The target is a fungal clathrin/coatomer adaptor adaptin-like N-terminal domain-containing protein.

Target sequence: MASFLESSYSLVHQDNLSDVPSMSELRTQLEKGTDESKIDTMKRILTIMLNGDPMPQLLMHIIRFVMPSKNKNLKKLLYFYYEICPKLDANGKLKQEMILVCNGIRNDLQAANEFIRGK

Starting minibinder: SSALERLREVIARMVANAYKEDPNMTEEELREHAEDQYNFIKDALGNPEFDLSEEELKEFIDKAVEEAKKLAQ

Predicted structure:
């Protein structure tokens, strides 16, 4: 009984840190969110990064769950993220994940060319 | 602020990349590109530190373009 109540109090105190989501929360929101909720999540991520936290651990989740979206607003935020994110590994070489980024950009450019004709 | 400085550094890299792709861009085109990026992220994030006056914005954009030219050399 007391142990359960102490856990409940701990959870409440953690929730009082509004606007500072855990890494687990960010990953879940990216994985399971709608495009609209992912826009809000990306805005939060970009704000944290501009305040000085490069958040390298999110790169694969963003590649997997944000890059496939066709939502124009989400894509603009995604490309801004790619400008900010660390691209080099500890040895100063391009991260292997950047191959996936390049492929995704190529696929987006192909789709845009098809839409330009159809306006 | 340090967030504003990071934003300027990011914008400078974005402008430098555009300049490398099109070296015929004029000074005015470089400034316009930088301002477009600033307005996009300011409106998207809503961070009040990014709400610059007209004079502050001119200085911010000038510095970003100056840095972009150095990066593109």
């Amino acid at each position: 009984m007391a142990s359960f109540l102490e856990s409940s109090y701990s959870l409440v105190h953690q929730d009082n840190l509004s606007d500072v989501p855990s890494m687990s929360e960010l990953r879940t929101q990216l994985e399971k969110g709608t495009d609209e909720s992912k826009i809000d999540t990306m805005k939060r991520i970009l704000t944290i990064m501009l305040n000085g936290d490069p958040m390298p651990q999110l790169l694969m989740h963003i590649i997997r769950f944000v890059m496939p979206s066709k939502n124009k607003n989400l894509k603009k935020l995604l490309y801004f993220y790619y400008e900010i994110c660390p691209k080099l590994d500890a040895n100063g070489k391009l991260k292997q994940e950047m191959i996936l980024v390049c492929n995704g950009i190529r696929n987006d450019l192909q789709a845009a060319n098809e839409f330009i004709r159809g306006k | 602020s340090s967030a504003l400085e990071r934003l300027r550094e990011v914008i400078a890299r974005m402008v430098a990349n555009a300049y490398k792709e099109d070296p015929n861009m004029t000074e005015e085109e470089l400034r316009e590109h930088a301002e477009d990026q600033y307005n996009f992220i300011k409106d998207a994030l809503g961070n009040p530190e990014f709400d610059l006056s007209e004079e502050e914005l001119k200085e911010f954009i000038d510095k970003a373009v100056e840095e972009a030219k150095k990066l593109a050399q």

All structures and binding effects here come from computation, not measurement.

## Arginine 13 to lysine

Is the binder predicted to be weaker or stronger with R13K? Weaker. R13, on the binder's first helix, hydrogen-bonds to the backbone of target E83, while the lysine variant has no reliable pose. Lysine keeps the charge, so arginine's reach and hydrogen-bonding geometry may be what matter.

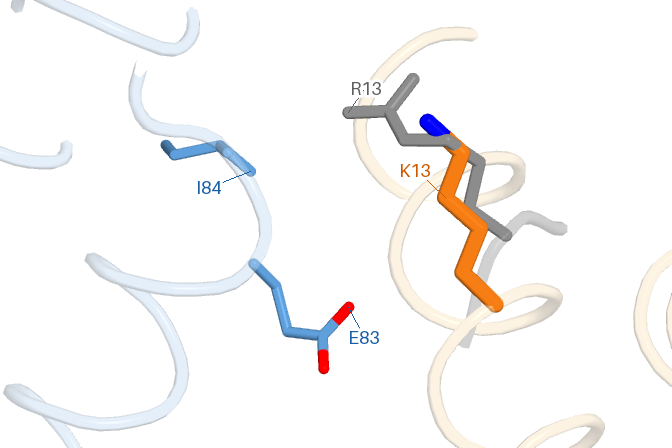
R13K near target E83 and I84, with the old side chain gray, the new one orange and target residues blue. Dashes in these pictures mark polar contacts in a single prediction; the text counts only contacts that most of the models share.

## Methionine 14 to leucine

Does modelled binding go up, go down or stay flat after M14L? Up. Both side chains rest against target F80 and E83, so the contacts don't explain the gain, though leucine may fill the space with less flexibility to lose. This candidate becomes the running best.

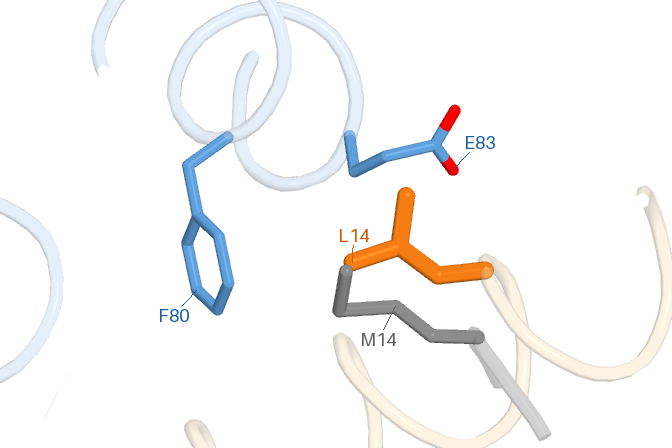
M14L beside target F80 and E83.

## Alanine 3 to tyrosine

How does A3Y look for predicted binding? Very poor. Near the start of the first helix, alanine only grazes target L50 and N51. A ring might seem a way to add contact, but no dependable pose emerges, perhaps for lack of room.

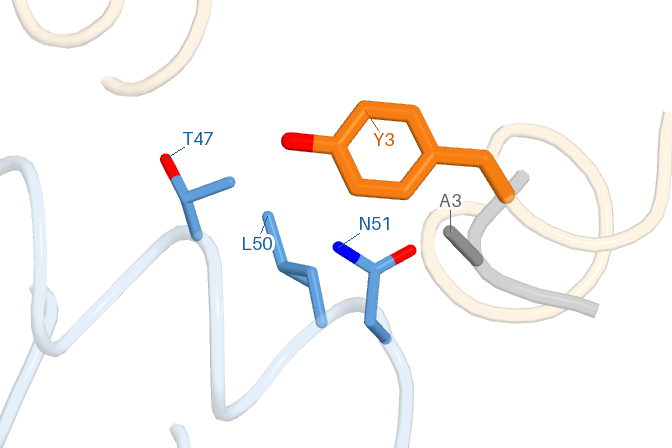
A3Y with target T47, L50 and N51.

## Alanine 3 to tryptophan

Does A3W favour or disfavour computed binding? It strongly disfavours it. Alanine's light touch on target L50 and N51 again gives way to an uncertain pose. Two aromatics with the same result suggest that bulk is the trouble.

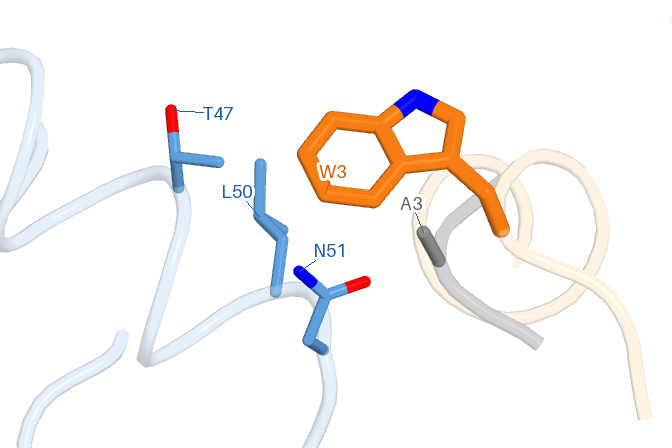
A3W with target T47, L50 and N51.

## Leucine 45 to isoleucine

Should we expect a weaker or stronger binder with L45I? Weaker. L45, on the binder's second helix, lies against target K43 and L46, whereas isoleucine keeps only L46. Branching closer to the backbone probably gives the same atoms a less suitable shape.

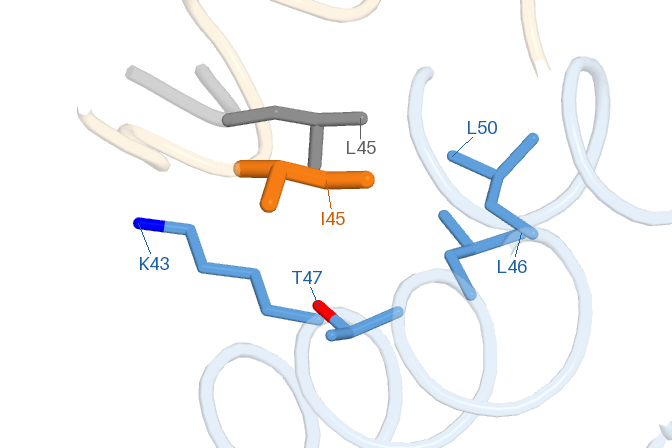
L45I among target K43, L46, T47 and L50.

## Serine 2 to methionine

Where does predicted binding go after S2M? Far down. Serine, at the binder's N-terminal tip, brushes target L50, and methionine merely brushes L50 and N51. Elsewhere, binder N17 loses its hydrogen bond to target E83, and binder F40 loses contact with target L77. The substitution seems to unsettle distant contacts while adding little nearby.

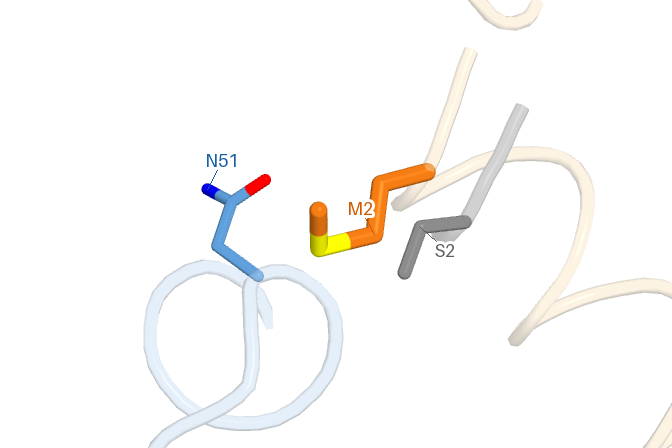
S2M near target N51.

## Phenylalanine 50 to methionine

What is the modelled outlook for F50M? Binding deteriorates sharply. The binder's F50 sits in a loop and leans on the target's L50; with methionine, the binder cannot be placed reliably. Both are hydrophobic, so the ring's broad, rigid face may be needed, for the contact or for the loop's shape.

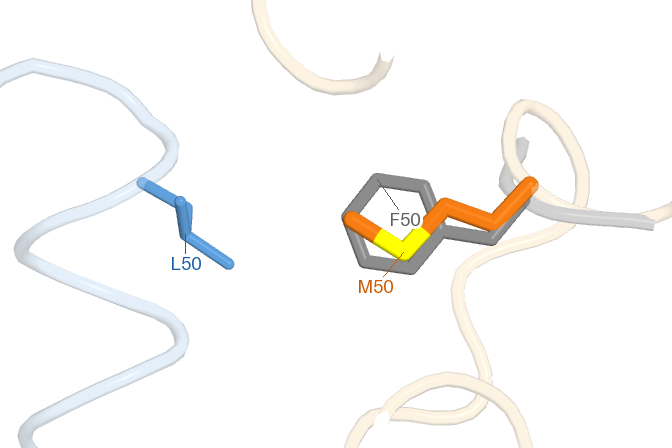
Binder substitution F50M beside target L50.

## Leucine 7 to tryptophan

Does L7W help or hinder predicted binding? It hinders. L7, in the first helix, meets target F80. With tryptophan the binder takes a different pose, and W7 contacts target Q96, E97, I99 and L100. The large ring probably cannot fit the original site, and the new contacts do not compensate.

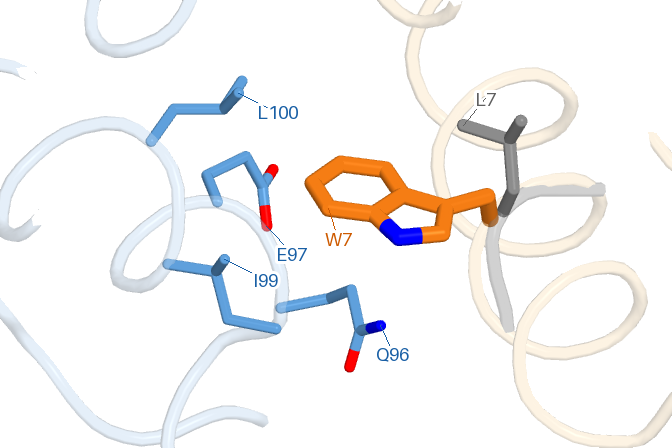
L7W with target Q96, E97, I99 and L100, the old binder laid onto the new pose.

## Methionines at 40 and 50

Is the binder with F40M+F50M computed to be weaker or stronger? Much weaker. In the running best, F40 on the second helix covers target K76 and L77, and F50 meets target L50. Without both rings, no trustworthy pose appears. F50M does similar damage alone, so we cannot judge F40M from this pair.

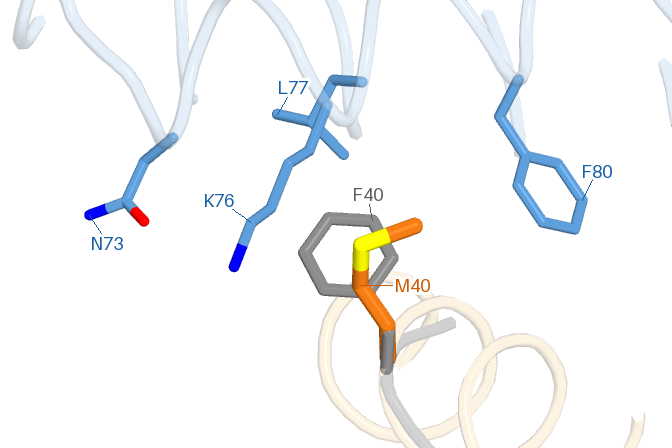
F40M near target N73, K76, L77 and F80, the variant laid onto the earlier design's pose.

## Alanine at 14, serine at 17

Up, down or flat: what is predicted after L14A+N17S? Far down. Along the first helix, L14 contacts target F80 and E83, and N17 hydrogen-bonds to E83. Shortening both leaves the pose unresolved, plausibly because neither replacement reaches its partners, but we cannot divide the blame.

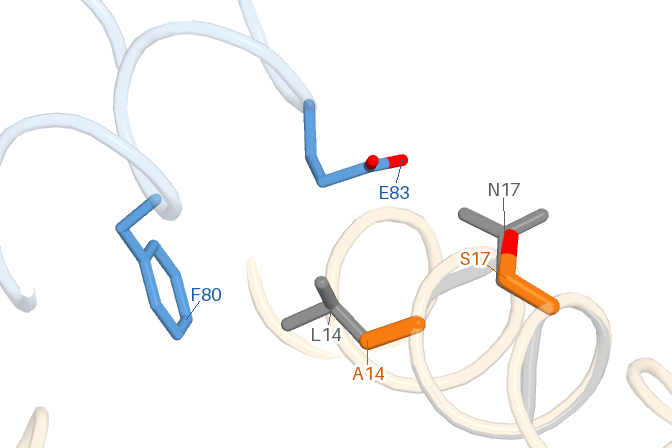
L14A+N17S near target F80 and E83, the variant laid onto the earlier design's pose.

## Alanine 3 to proline

How does A3P look in the prediction? Promising: binding improves. Alanine's glancing contact becomes real packing against target L50. Proline is well tolerated in a helix's first turn, and its compact ring seems to add surface where tyrosine and tryptophan are too large. A3P joins M14L in the running best.

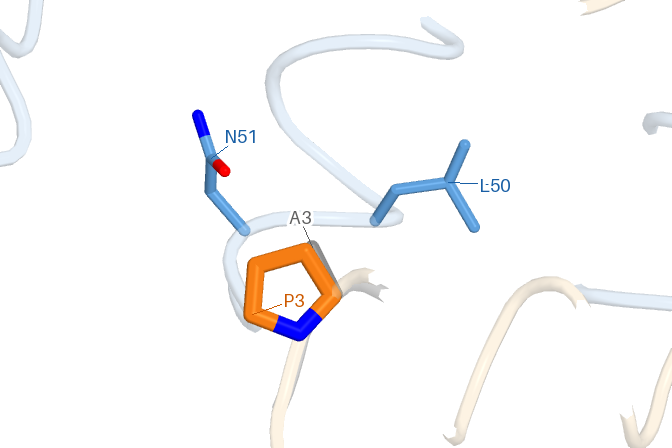
A3P with target L50 and N51, the old binder laid onto the new pose.

## Lysine at 13 revisited

With proline in place, does R13K favour or disfavour modelled binding? It disfavours it. R13 now makes both a backbone hydrogen bond and a salt bridge with target E83, which lysine scarcely reaches. Arginine's forked tip can donate several hydrogen bonds at once, which may explain both lysine results.

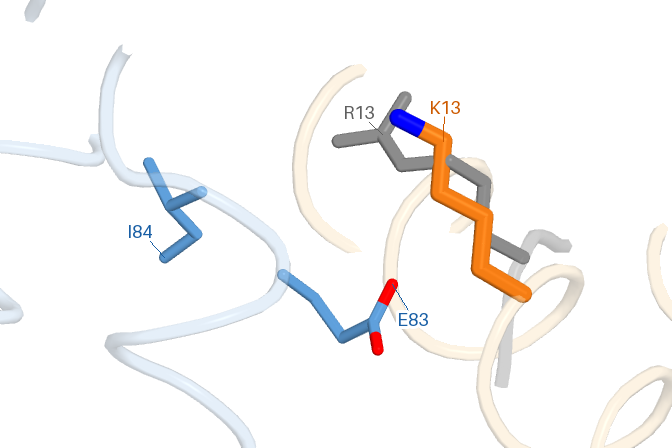
R13K near target E83 and I84.

## Phenylalanine 40 to leucine

Do we expect weaker or stronger binding with F40L? Much weaker. Phenylalanine spans target K76 and L77, while the leucine variant has no convincing pose. A smaller, branched side chain probably cannot cover the target's lysine stem and leucine together.

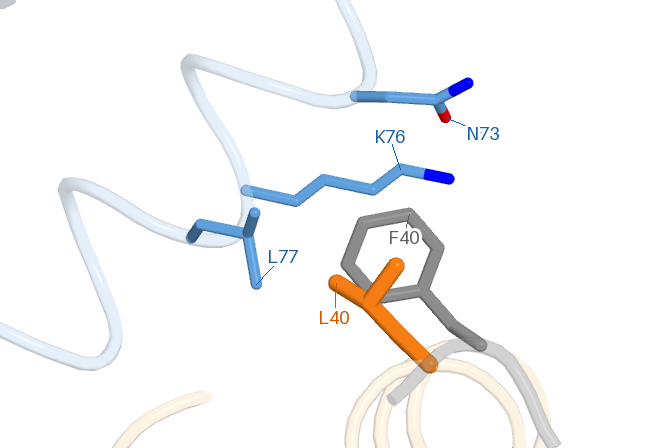
F40L with target N73, K76 and L77.

## Leucine 45 to phenylalanine

Which way does computed binding move after L45F? Steeply down. Leucine fits against target K43 and L46, but phenylalanine leaves the binder's placement in doubt. Since isoleucine also loses ground, this spot appears to select for leucine's shape beyond simple hydrophobicity.

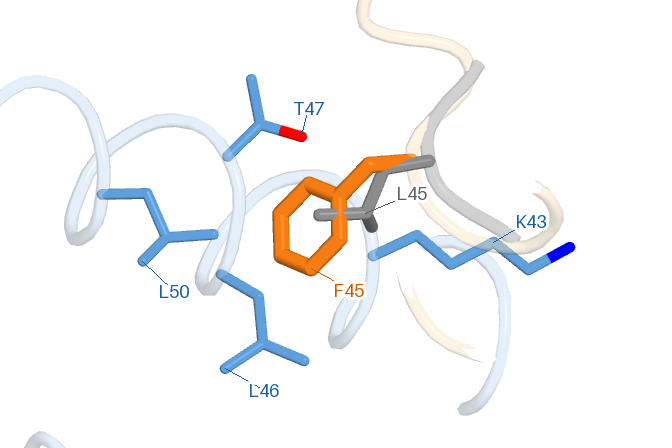
L45F with target K43, L46, T47 and L50, the variant laid onto the earlier design's pose.

## Asparagine 47 to methionine

What are the prospects for N47M? Good: predicted binding improves. In the binder's loop, asparagine hardly meets target N51, whereas methionine settles against target T47 and L50. A longer, nonpolar chain likely buries surface that asparagine leaves uncovered. N47M is carried into the running best.

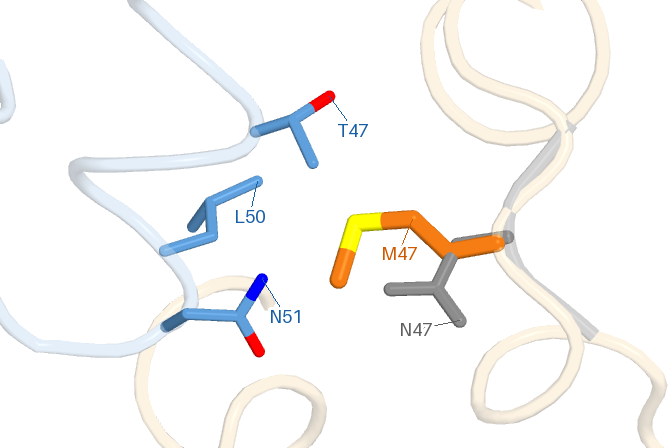
Binder substitution N47M with target T47, L50 and N51.

## Alanine at 10, methionine at 41

Does V10A+I41M work for or against modelled binding? For it. On the first helix, A10 keeps valine's contacts with target F80 and I84 but drops E83. On the second, M41 keeps F80 and adds target L46. Binder I11, R13 and L14 also gain packing with target F80, E83 and Y79, respectively.

Perhaps the smaller residue lets the helix sit closer while methionine reaches farther, though neither substitution can be credited alone. Both enter the running best.

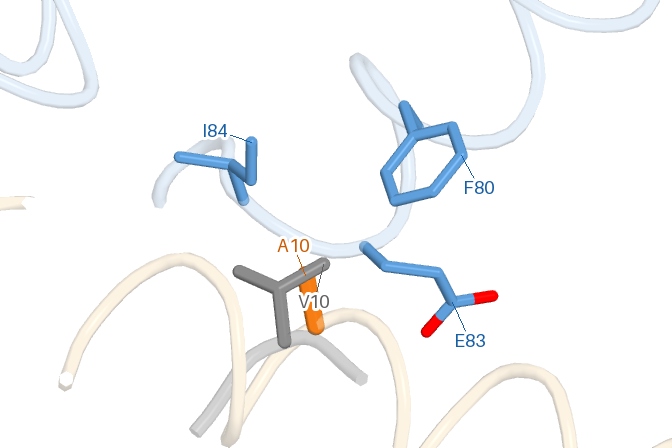
V10A with target F80, E83 and I84.

## Alanine 44 to serine

Is the binder predicted to be weaker or stronger with A44S? Neither. At this second-helix position, both residues just skim target K43 and L77, so the hydroxyl seems to offer little. Binder M41 loses its contact with target L46 at no clear cost. The running best keeps alanine.

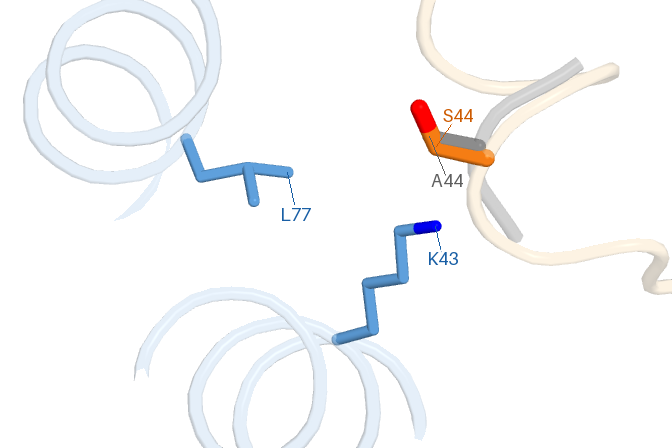
A44S near target K43 and L77.

## Alanine 10 to serine

Does expected binding rise, fall or stay flat after A10S? It stays about flat. Serine touches target F80 and I84 just as alanine does, suggesting that a small side chain fits here even with a hydroxyl. Alanine stays.

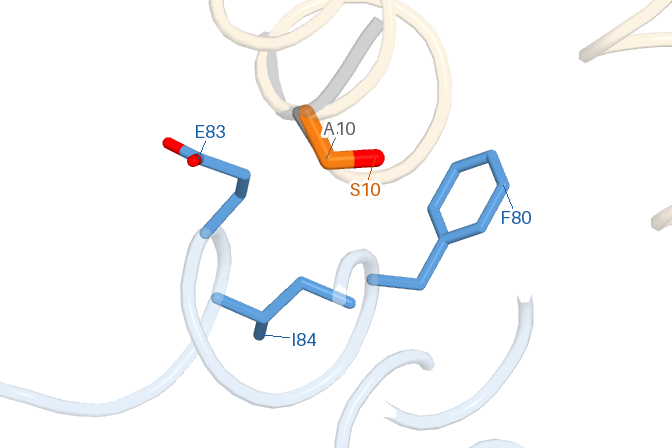
A10S with target F80, E83 and I84.

## What this target wants

So which candidate is best overall? The one carrying A3P+V10A+M14L+I41M+N47M, which has a confidently modelled interface and is predicted to bind far better than the start.

Final sequence: SSPLERLREAIARLVANAYKEDPNMTEEELREHAEDQYNFMKDALGMPEFDLSEEELKEFIDKAVEEAKKLAQ

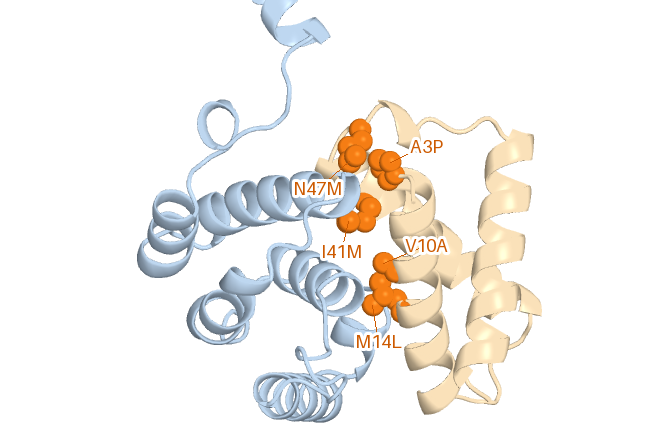
The final complex, with the target pale blue, the binder pale orange and side chains that differ from the start as orange spheres.

The predictions favour close, mostly nonpolar packing around target F80, which binder L7, A10, I11, L14, Q37, F40 and M41 surround. They prefer leucine at 7 and 14, and a small residue at 10 paired with methionine at 41. Next door, target E83 is best served by binder R13, with N17 adding a hydrogen bond.

Around target L50, they favour compact proline at binder position 3, methionine at 47 and phenylalanine at 50, while binder R6 hydrogen-bonds to the target's backbone. Phenylalanine at 40 suits target K76 and L77, and leucine at 45 suits target K43 and L46.

And what do the predictions warn against in the binder? Large aromatics at 3, 7 or 45, methionine at 2, giving up the rings at 40 or 50, and shortening 14 and 17 together. Even conservative substitutions such as R13K and L45I cost predicted binding, so matching charge or hydrophobicity appears insufficient without the shape to match.